Target, a LysM peptidoglycan-binding domain-containing protein from Rothia: MQPDFSEDVAATAYTVAPGDSLWSIAEDQLTPDASGAEVLALVHTIWHLNQKTIPTLDTLIFPGQTITLPR

Starting design, an 80-residue minibinder: QSRRRKYREIFKEYGGNLVIEGEFNGQTVIANAFVEPGDSDDDDELILQMSAPPGASEEEGEKFSERQKRELEEKIEALL

Structure prediction before any mutation:
């Protein structure tokens, strides 16, 4: 039986670009005036969504790698 | 001075994040450093996180990131 989901409610895919980090990816999701605490909270959310490929916060990511971002 | 600064105090001056520049095969490579809070200020961890340098194998990228982490630790130690 196939899922009947018409859209991905909680997440979207992102392809890592050269020079990216979880911090820079998180910053780009937020307004320019977001605090460091807000950015860090989003970094943790991204980290938790990608535990199989990013098991620790310092895990290296790779250009071309697909990661899951919260919407 | 009577006490060392805490990681949280240092990083607050930089908006919570330090950009660490390095070089791999003649190309500038960027890493981001931040603090992972512990149960107390004495348990905070420094995190350096980055994407692999363009053209690096997994092994080369891991070794490069380890070198950048040591460089970060030296810079932070000078600020404590």
């Amino acid at each position: 039986m196939q899922p009947d989901f018409s859209e991905d409610v909680a997440a979207t895919a992102y392809t890592v670009a050269p020079g990216d980090s979880l911090w820079s990816i998180a910053e780009d999701q937020l307004t320019p005036d977001a605090s460091g605490a807000e950015v860090l909270a989003l970094v943790h959310t991204i980290w938790h969504l990608n535990q199989k490929t990013i098991p620790t916060l310092d895990t290296l990511i790779f250009p071309g790698q697909t990661i899951t971002l919260p919407r | 001075q009577s006490r060392r600064r805490k990681y949280r105090e240092i990083f607050k001056e930089y908006g919570g994040n330090l950009v660490i520049e390095g070089e791999f095969n003649g190309q500038t490579v960027i890493a981001n450093a931040f603090v992972e809070p512990g149960d107390s200020d004495d348990d905070d961890e420094l995190i350096l996180q980055m994407s692999a340098p363009p053209g690096a194998s997994e092994e080369e990228g891991e070794k490069f990131s380890e070198r950048q982490k040591r460089e970060l630790e030296e810079k932070i130690e000078a600020l404590l």

The target site combines a helical surface, including Trp23, Glu27 and Leu40, with loops carrying Ser21 and the hydrophobic Leu57, Leu60 and Phe62. Binder Phe34 rests against the helical surface, while binder Ser51 and Ala52 hydrogen-bond to the loops' backbone.

Every structure and outcome here is a computed prediction, not a laboratory measurement. All mutations are in the binder, and each mutant is compared with the reference, the best design so far.

## Positions 32 and 49

Judge the mutant with histidine in place of Asn32 and valine in place of Gln49: does predicted binding drop? No, it climbs.

Both positions lie on strands. His32 keeps the hydrogen bond to target Ser21 and the contact with Trp23. Val49 gives up glutamine's hydrogen bonds to the target backbone and nestles against Ser21, Leu22 and Trp23. A compact nonpolar group may suit this patch, though either mutation could explain the gain. This mutant becomes the reference.

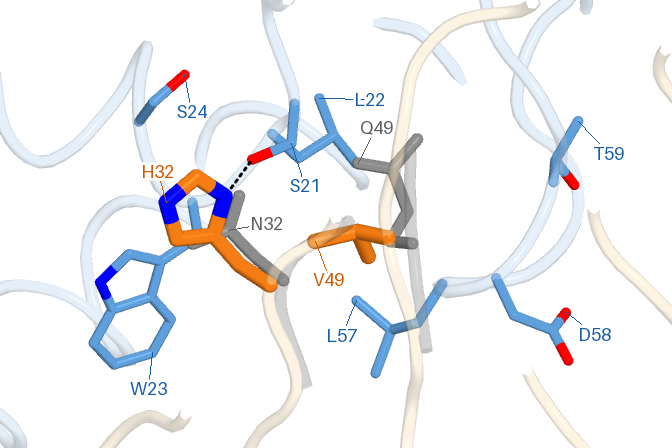
Valine in place of Gln49 and histidine in place of Asn32, with old side chains gray, new ones orange, and target residues including Ser21, Leu22 and Trp23 blue. In every panel, a dashed line is a polar contact in that particular model; the text goes by what most predictions agree on, which may be fewer bonds.

## Positions 54 and 61

If we introduce aspartate in place of Pro54 and glutamate in place of Gly61, should we expect improvement? No, expect a steep decline.

Loop residue Pro54 only grazes target Pro18, as helical Gly61 does target Leu60. The mutant cannot be placed reliably on the target, and these faint contacts do not explain why.

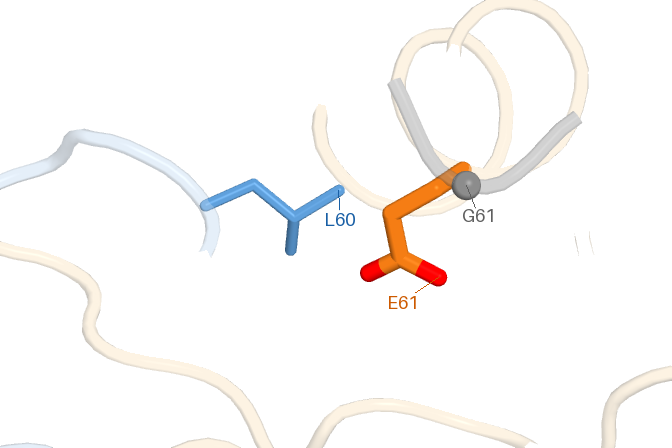
Glutamate in place of Gly61 near target Leu60, overlaid on the reference pose.

## Position 17

With lysine in place of Asn17, does the binder hold on any differently? Yes, it is predicted to hold on better.

This loop position still leans on target Trp23, and the longer, positive side chain adds a salt bridge to target Glu27, the likely source of the gain. Lys17 joins the reference.

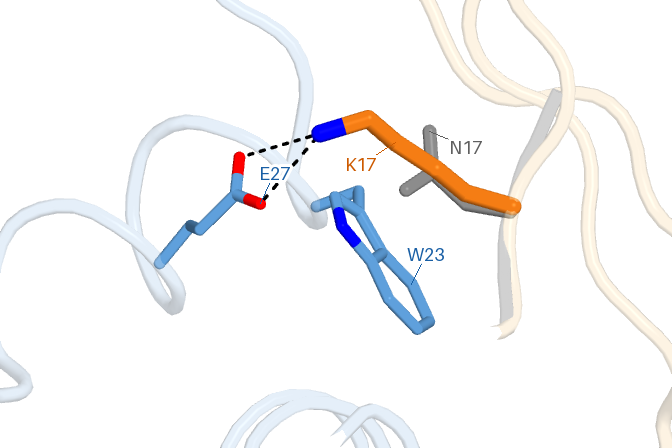
Lysine in place of Asn17, beside target Trp23 and Glu27.

## Positions 16 and 58

Can alanine in place of Gly16, with arginine in place of Glu58, be regarded as beneficial? No, the pair is predicted to be detrimental.

Where glycine only brushes target Trp23, loop residue Ala16 presses against it and Gly36. Binder position 58, on a helix, keeps its contact with target Phe62. The contacts leave the decline unexplained; loop strain or the charge reversal might contribute.

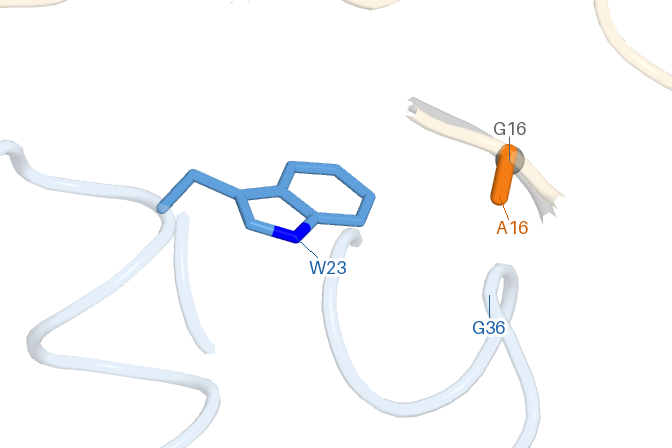
Alanine in place of Gly16, beside target Trp23 and Gly36.

## Positions 32 and 34

Judge asparagine in place of His32 with threonine in place of Phe34: does predicted binding drop? Yes, sharply.

In the reference, both strand residues touch target Trp23, and Phe34 also reaches target Leu40. No dependable binding mode emerges for the mutant. Threonine may cover this hydrophobic surface poorly, but its effect is not isolated.

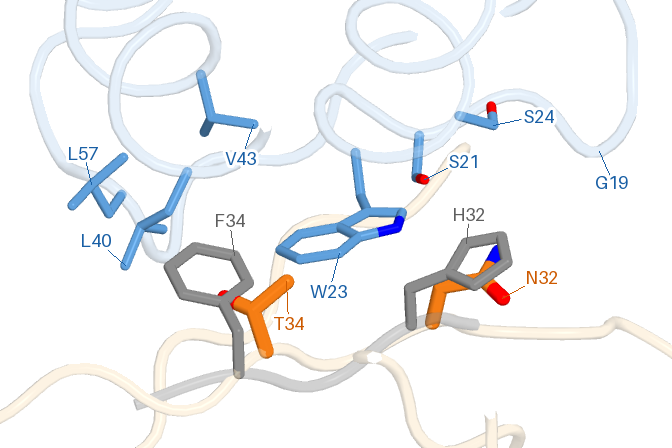
Threonine in place of Phe34 and asparagine in place of His32, near target Ser21, Trp23 and Leu40.

## Position 65

If we introduce arginine in place of Ser65, should we expect improvement? No, expect no meaningful change.

This helical serine scarcely reaches target Leu60. Arginine lies against it and forms a salt bridge with target Asp58, while binder Met50 gains a backbone hydrogen bond to target Ile61. The cost of immobilizing a long side chain may offset these additions, and the reference stands.

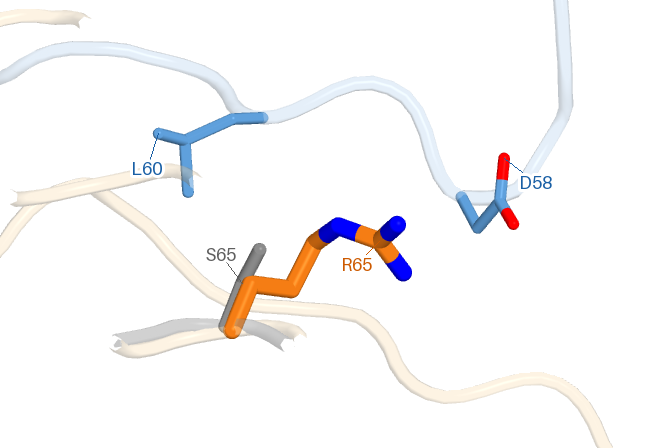
Arginine in place of Ser65, beside target Asp58 and Leu60.

## Lysine at position 62

If we swap in lysine in place of Glu62, does the predicted hold change? Not really; it is much as before.

The helical glutamate rests on target Leu60, which lysine merely skims. Negative charge seems unnecessary here, though the reference keeps Glu62.

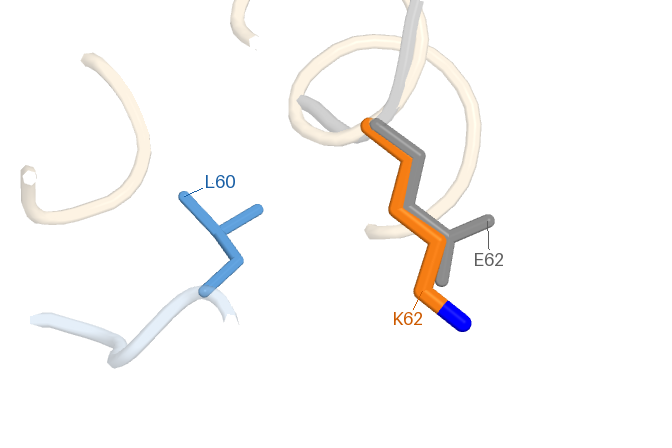
Lysine in place of Glu62, near target Leu60.

## Positions 34 and 52

Can tyrosine in place of Phe34, with leucine in place of Ala52, be considered beneficial? No, the pair is predicted to be severely detrimental.

In the reference, Phe34 meets target Trp23 and Leu40, and loop residue Ala52 meets target Leu60 and Phe62. The mutant's placement is uncertain. The added hydroxyl, the bulkier leucine or both may crowd these hydrophobic contacts.

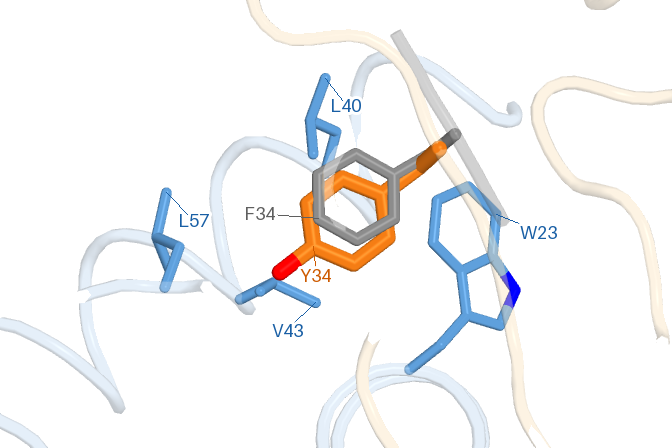
Tyrosine in place of Phe34, near target Trp23, Leu40, Val43 and Leu57.

## Positions 35 and 36

Judge lysine in place of Val35 with isoleucine in place of Glu36: does predicted binding drop? Yes, by a wide margin.

On the reference strand, Val35 hardly touches target Leu40, while Glu36 hydrogen-bonds to target His44 and contacts Leu57. The mutant yields no convincing complex. Isoleucine's side chain cannot make that hydrogen bond, a possible cause, but the lysine may also matter.

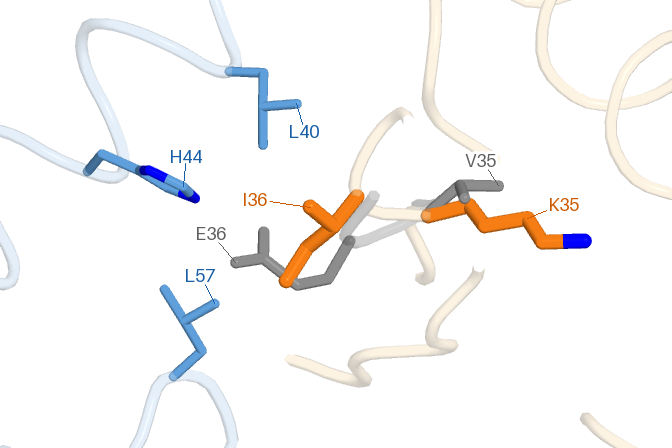
Isoleucine in place of Glu36 and lysine in place of Val35, overlaid on the reference pose near target Leu40, His44 and Leu57.

## Position 34

If we introduce tryptophan in place of Phe34, should we expect improvement? No, expect a large decline.

The bigger ring retains target Trp23 and Leu40 and also reaches Val43 and Leu57. Elsewhere, target Asp58 gains a salt bridge with binder Lys69 but loses contact with binder Ile47, and binder Lys17 loses its bridge to target Glu27. The extra bulk probably shifts how the binder sits.

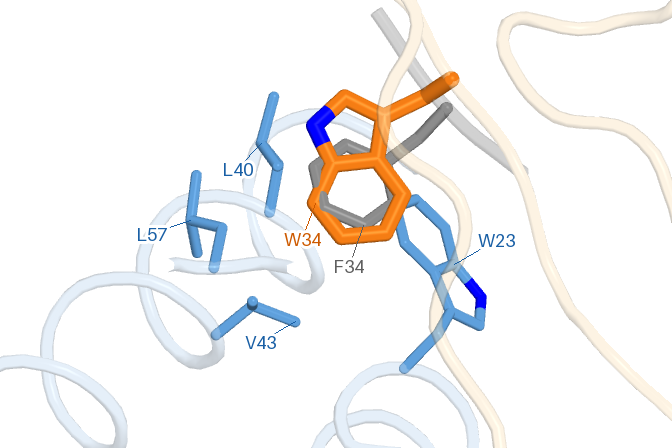
Tryptophan in place of Phe34, among target Trp23, Leu40, Val43 and Leu57.

## Histidine at 17, isoleucine at 34

With histidine in place of Lys17 and isoleucine in place of Phe34, does the binder hold on differently? Yes, its predicted hold is far weaker.

His17 still touches target Trp23 but makes no salt bridge to Glu27. Ile34 keeps target Trp23 and Leu40 as neighbors without offering them an aromatic face. Either loss could contribute.

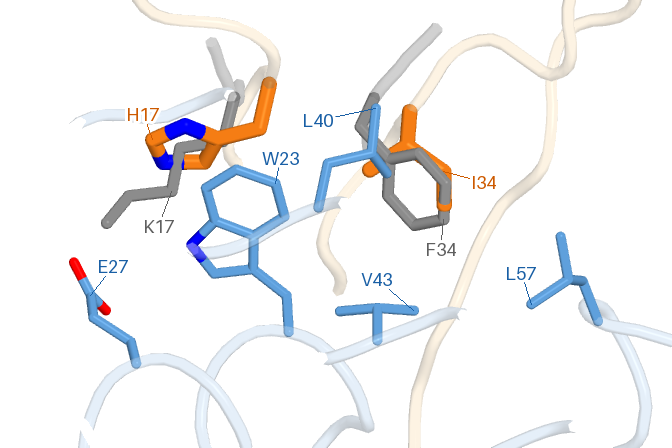
Isoleucine in place of Phe34 and histidine in place of Lys17, near target Trp23, Glu27 and Leu40.

## Tyrosine at position 62

Can tyrosine in place of Glu62 be regarded as beneficial? No, it is predicted to be highly detrimental.

Glutamate lies against target Leu60, whereas this mutant has no well-defined position on the target. Since lysine is tolerated, the spot may accept a flexible chain more readily than a broad ring.

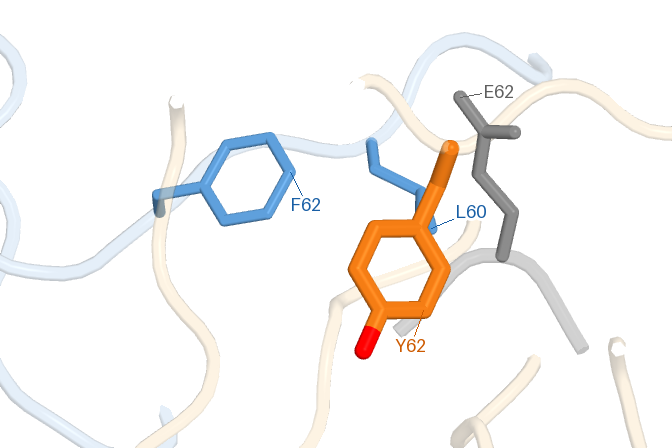
Tyrosine in place of Glu62, near target Leu60 and Phe62.

## Phenylalanine at position 62

Judge phenylalanine in place of Glu62: does predicted binding drop? Yes, steeply.

A nonpolar ring might seem a natural partner for target Leu60, yet no trustworthy arrangement results. Phenylalanine lacks tyrosine's hydroxyl, so the ring itself is the likelier problem.

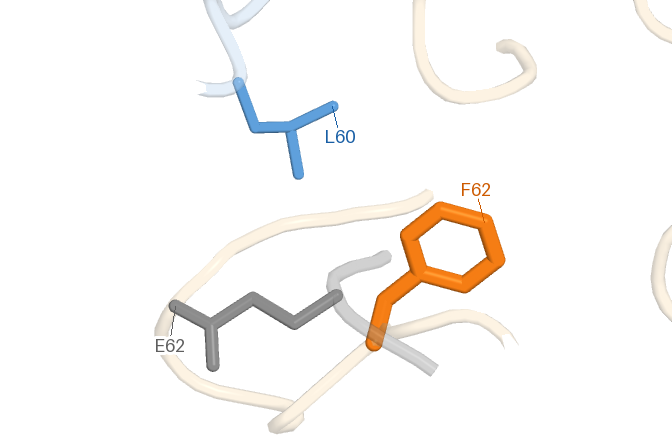
Phenylalanine in place of Glu62 near target Leu60, overlaid on the reference pose.

## Position 52

If we introduce aspartate in place of Ala52, should we expect improvement? No, expect a severe decline.

Ala52 tucks against target Leu60 and Phe62 while its backbone pairs with target Ile61. The mutant cannot be positioned with confidence, plausibly because burying a charge among hydrophobic groups is costly.

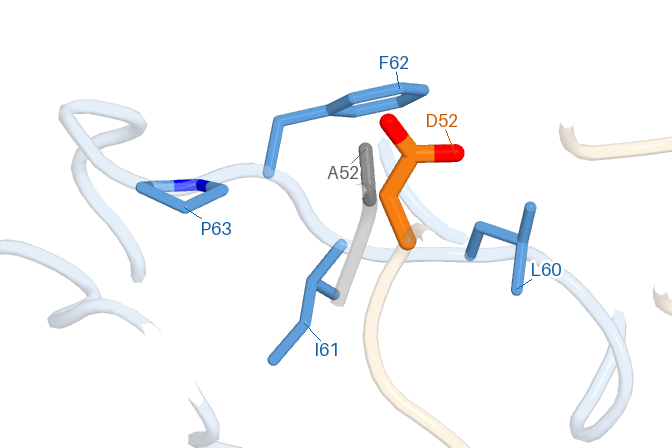
Aspartate in place of Ala52, near target Leu60, Ile61 and Phe62.

## Positions 35 and 52

If we put leucine in place of both Val35 and Ala52, does the predicted hold change? Yes, it weakens.

Position 35 still only grazes target Leu40, and Leu52 preserves alanine's contacts. Binder Phe34 gains contact with target Leu57, and binder Met50 a backbone hydrogen bond to target Ile61. However, binder Ser51 loses its hydrogen bond to target Gly19, and binder Glu58 leaves target Phe62. Leu52 may nudge its loop aside, though it is not tested alone.

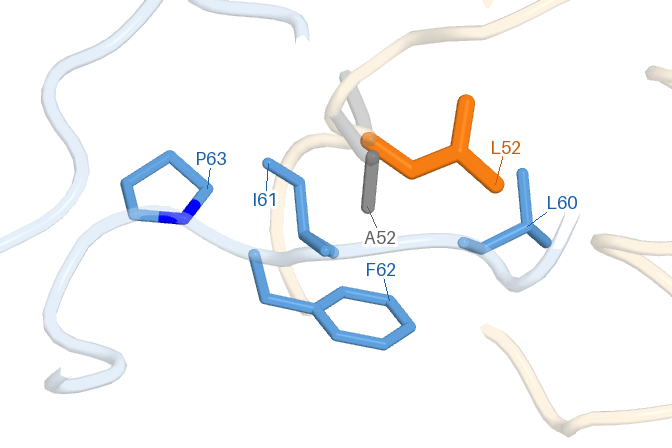
Leucine in place of Ala52, near target Leu60, Ile61 and Phe62.

## Arginine at 17, serine at 34

Can arginine in place of Lys17, with serine in place of Phe34, be considered beneficial? No, the pair is predicted to be strongly detrimental.

The reference residues flank target Trp23, also reaching Glu27 and Leu40, but the mutant's contacts cannot be assigned reliably. Arginine preserves the charge, while small, polar serine removes hydrophobic surface. That removal is a plausible cause, though the effects are not separated.

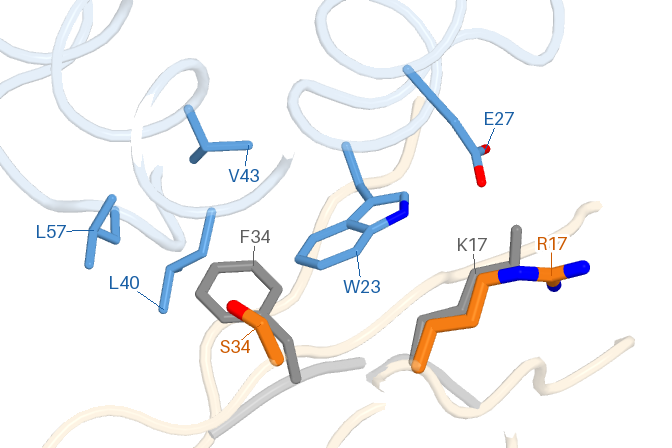
Arginine in place of Lys17 and serine in place of Phe34, overlaid on the reference pose near target Trp23, Glu27 and Leu40.

## Positions 61 and 63

Judge alanine in place of Gly61 with arginine in place of Lys63: does predicted binding drop? No, it holds steady.

On this helix, position 61 still just brushes target Leu60, and position 63 makes no lasting target contact. Binder Phe34 picks up target Leu57 while binder Ala52 loses target Leu60. These mild, peripheral mutations appear tolerated but are not kept.

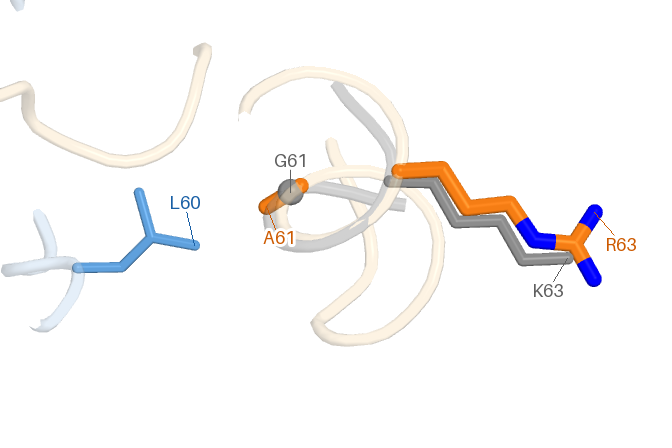
Alanine in place of Gly61 and arginine in place of Lys63, with target Leu60.

## What the predictions favor

The best design overall: QSRRRKYREIFKEYGGKLVIEGEFNGQTVIAHAFVEPGDSDDDDELILVMSAPPGASEEEGEKFSERQKRELEEKIEALL

It carries lysine in place of Asn17, histidine in place of Asn32 and valine in place of Gln49. It is predicted to bind far better than the start, with a confidently modelled interface.

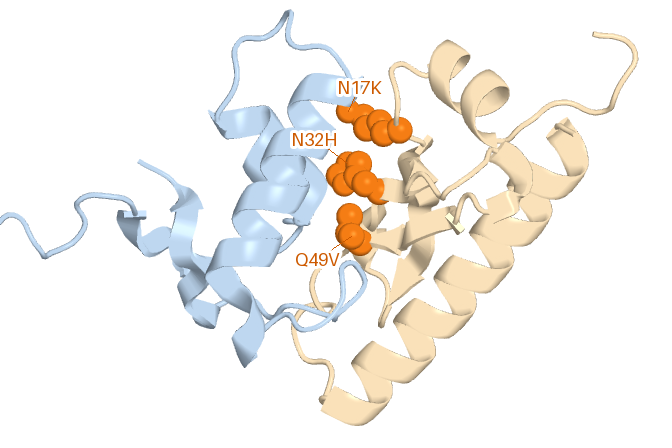
The whole final complex, with the target pale blue, the binder pale orange and side chains that differ from the start as orange spheres.

The predictions favor surrounding target Trp23 with binder positions 17, 32, 34 and 49. Lysine at 17 adds a positive charge within reach of target Glu27. A hydrogen-bonding histidine at 32 and a compact, nonpolar valine at 49 are favored as a pair. Phenylalanine is preferred at 34: every mutant replacing it fares far worse, although only tryptophan is tested alone.

Along the target's loops, the favored design keeps backbone pairing through binder Ser51 and Ala52, with a small, uncharged side chain at 52. It also retains the hydrogen bond from binder Glu36 to target His44, and a flexible side chain at binder position 62, where either charge is tolerated.

The predictions argue against tryptophan at 34, aspartate at 52 and aromatic rings at 62. They appear to reward fit over added contact, since a new salt bridge or a larger hydrophobic group does not always improve the design.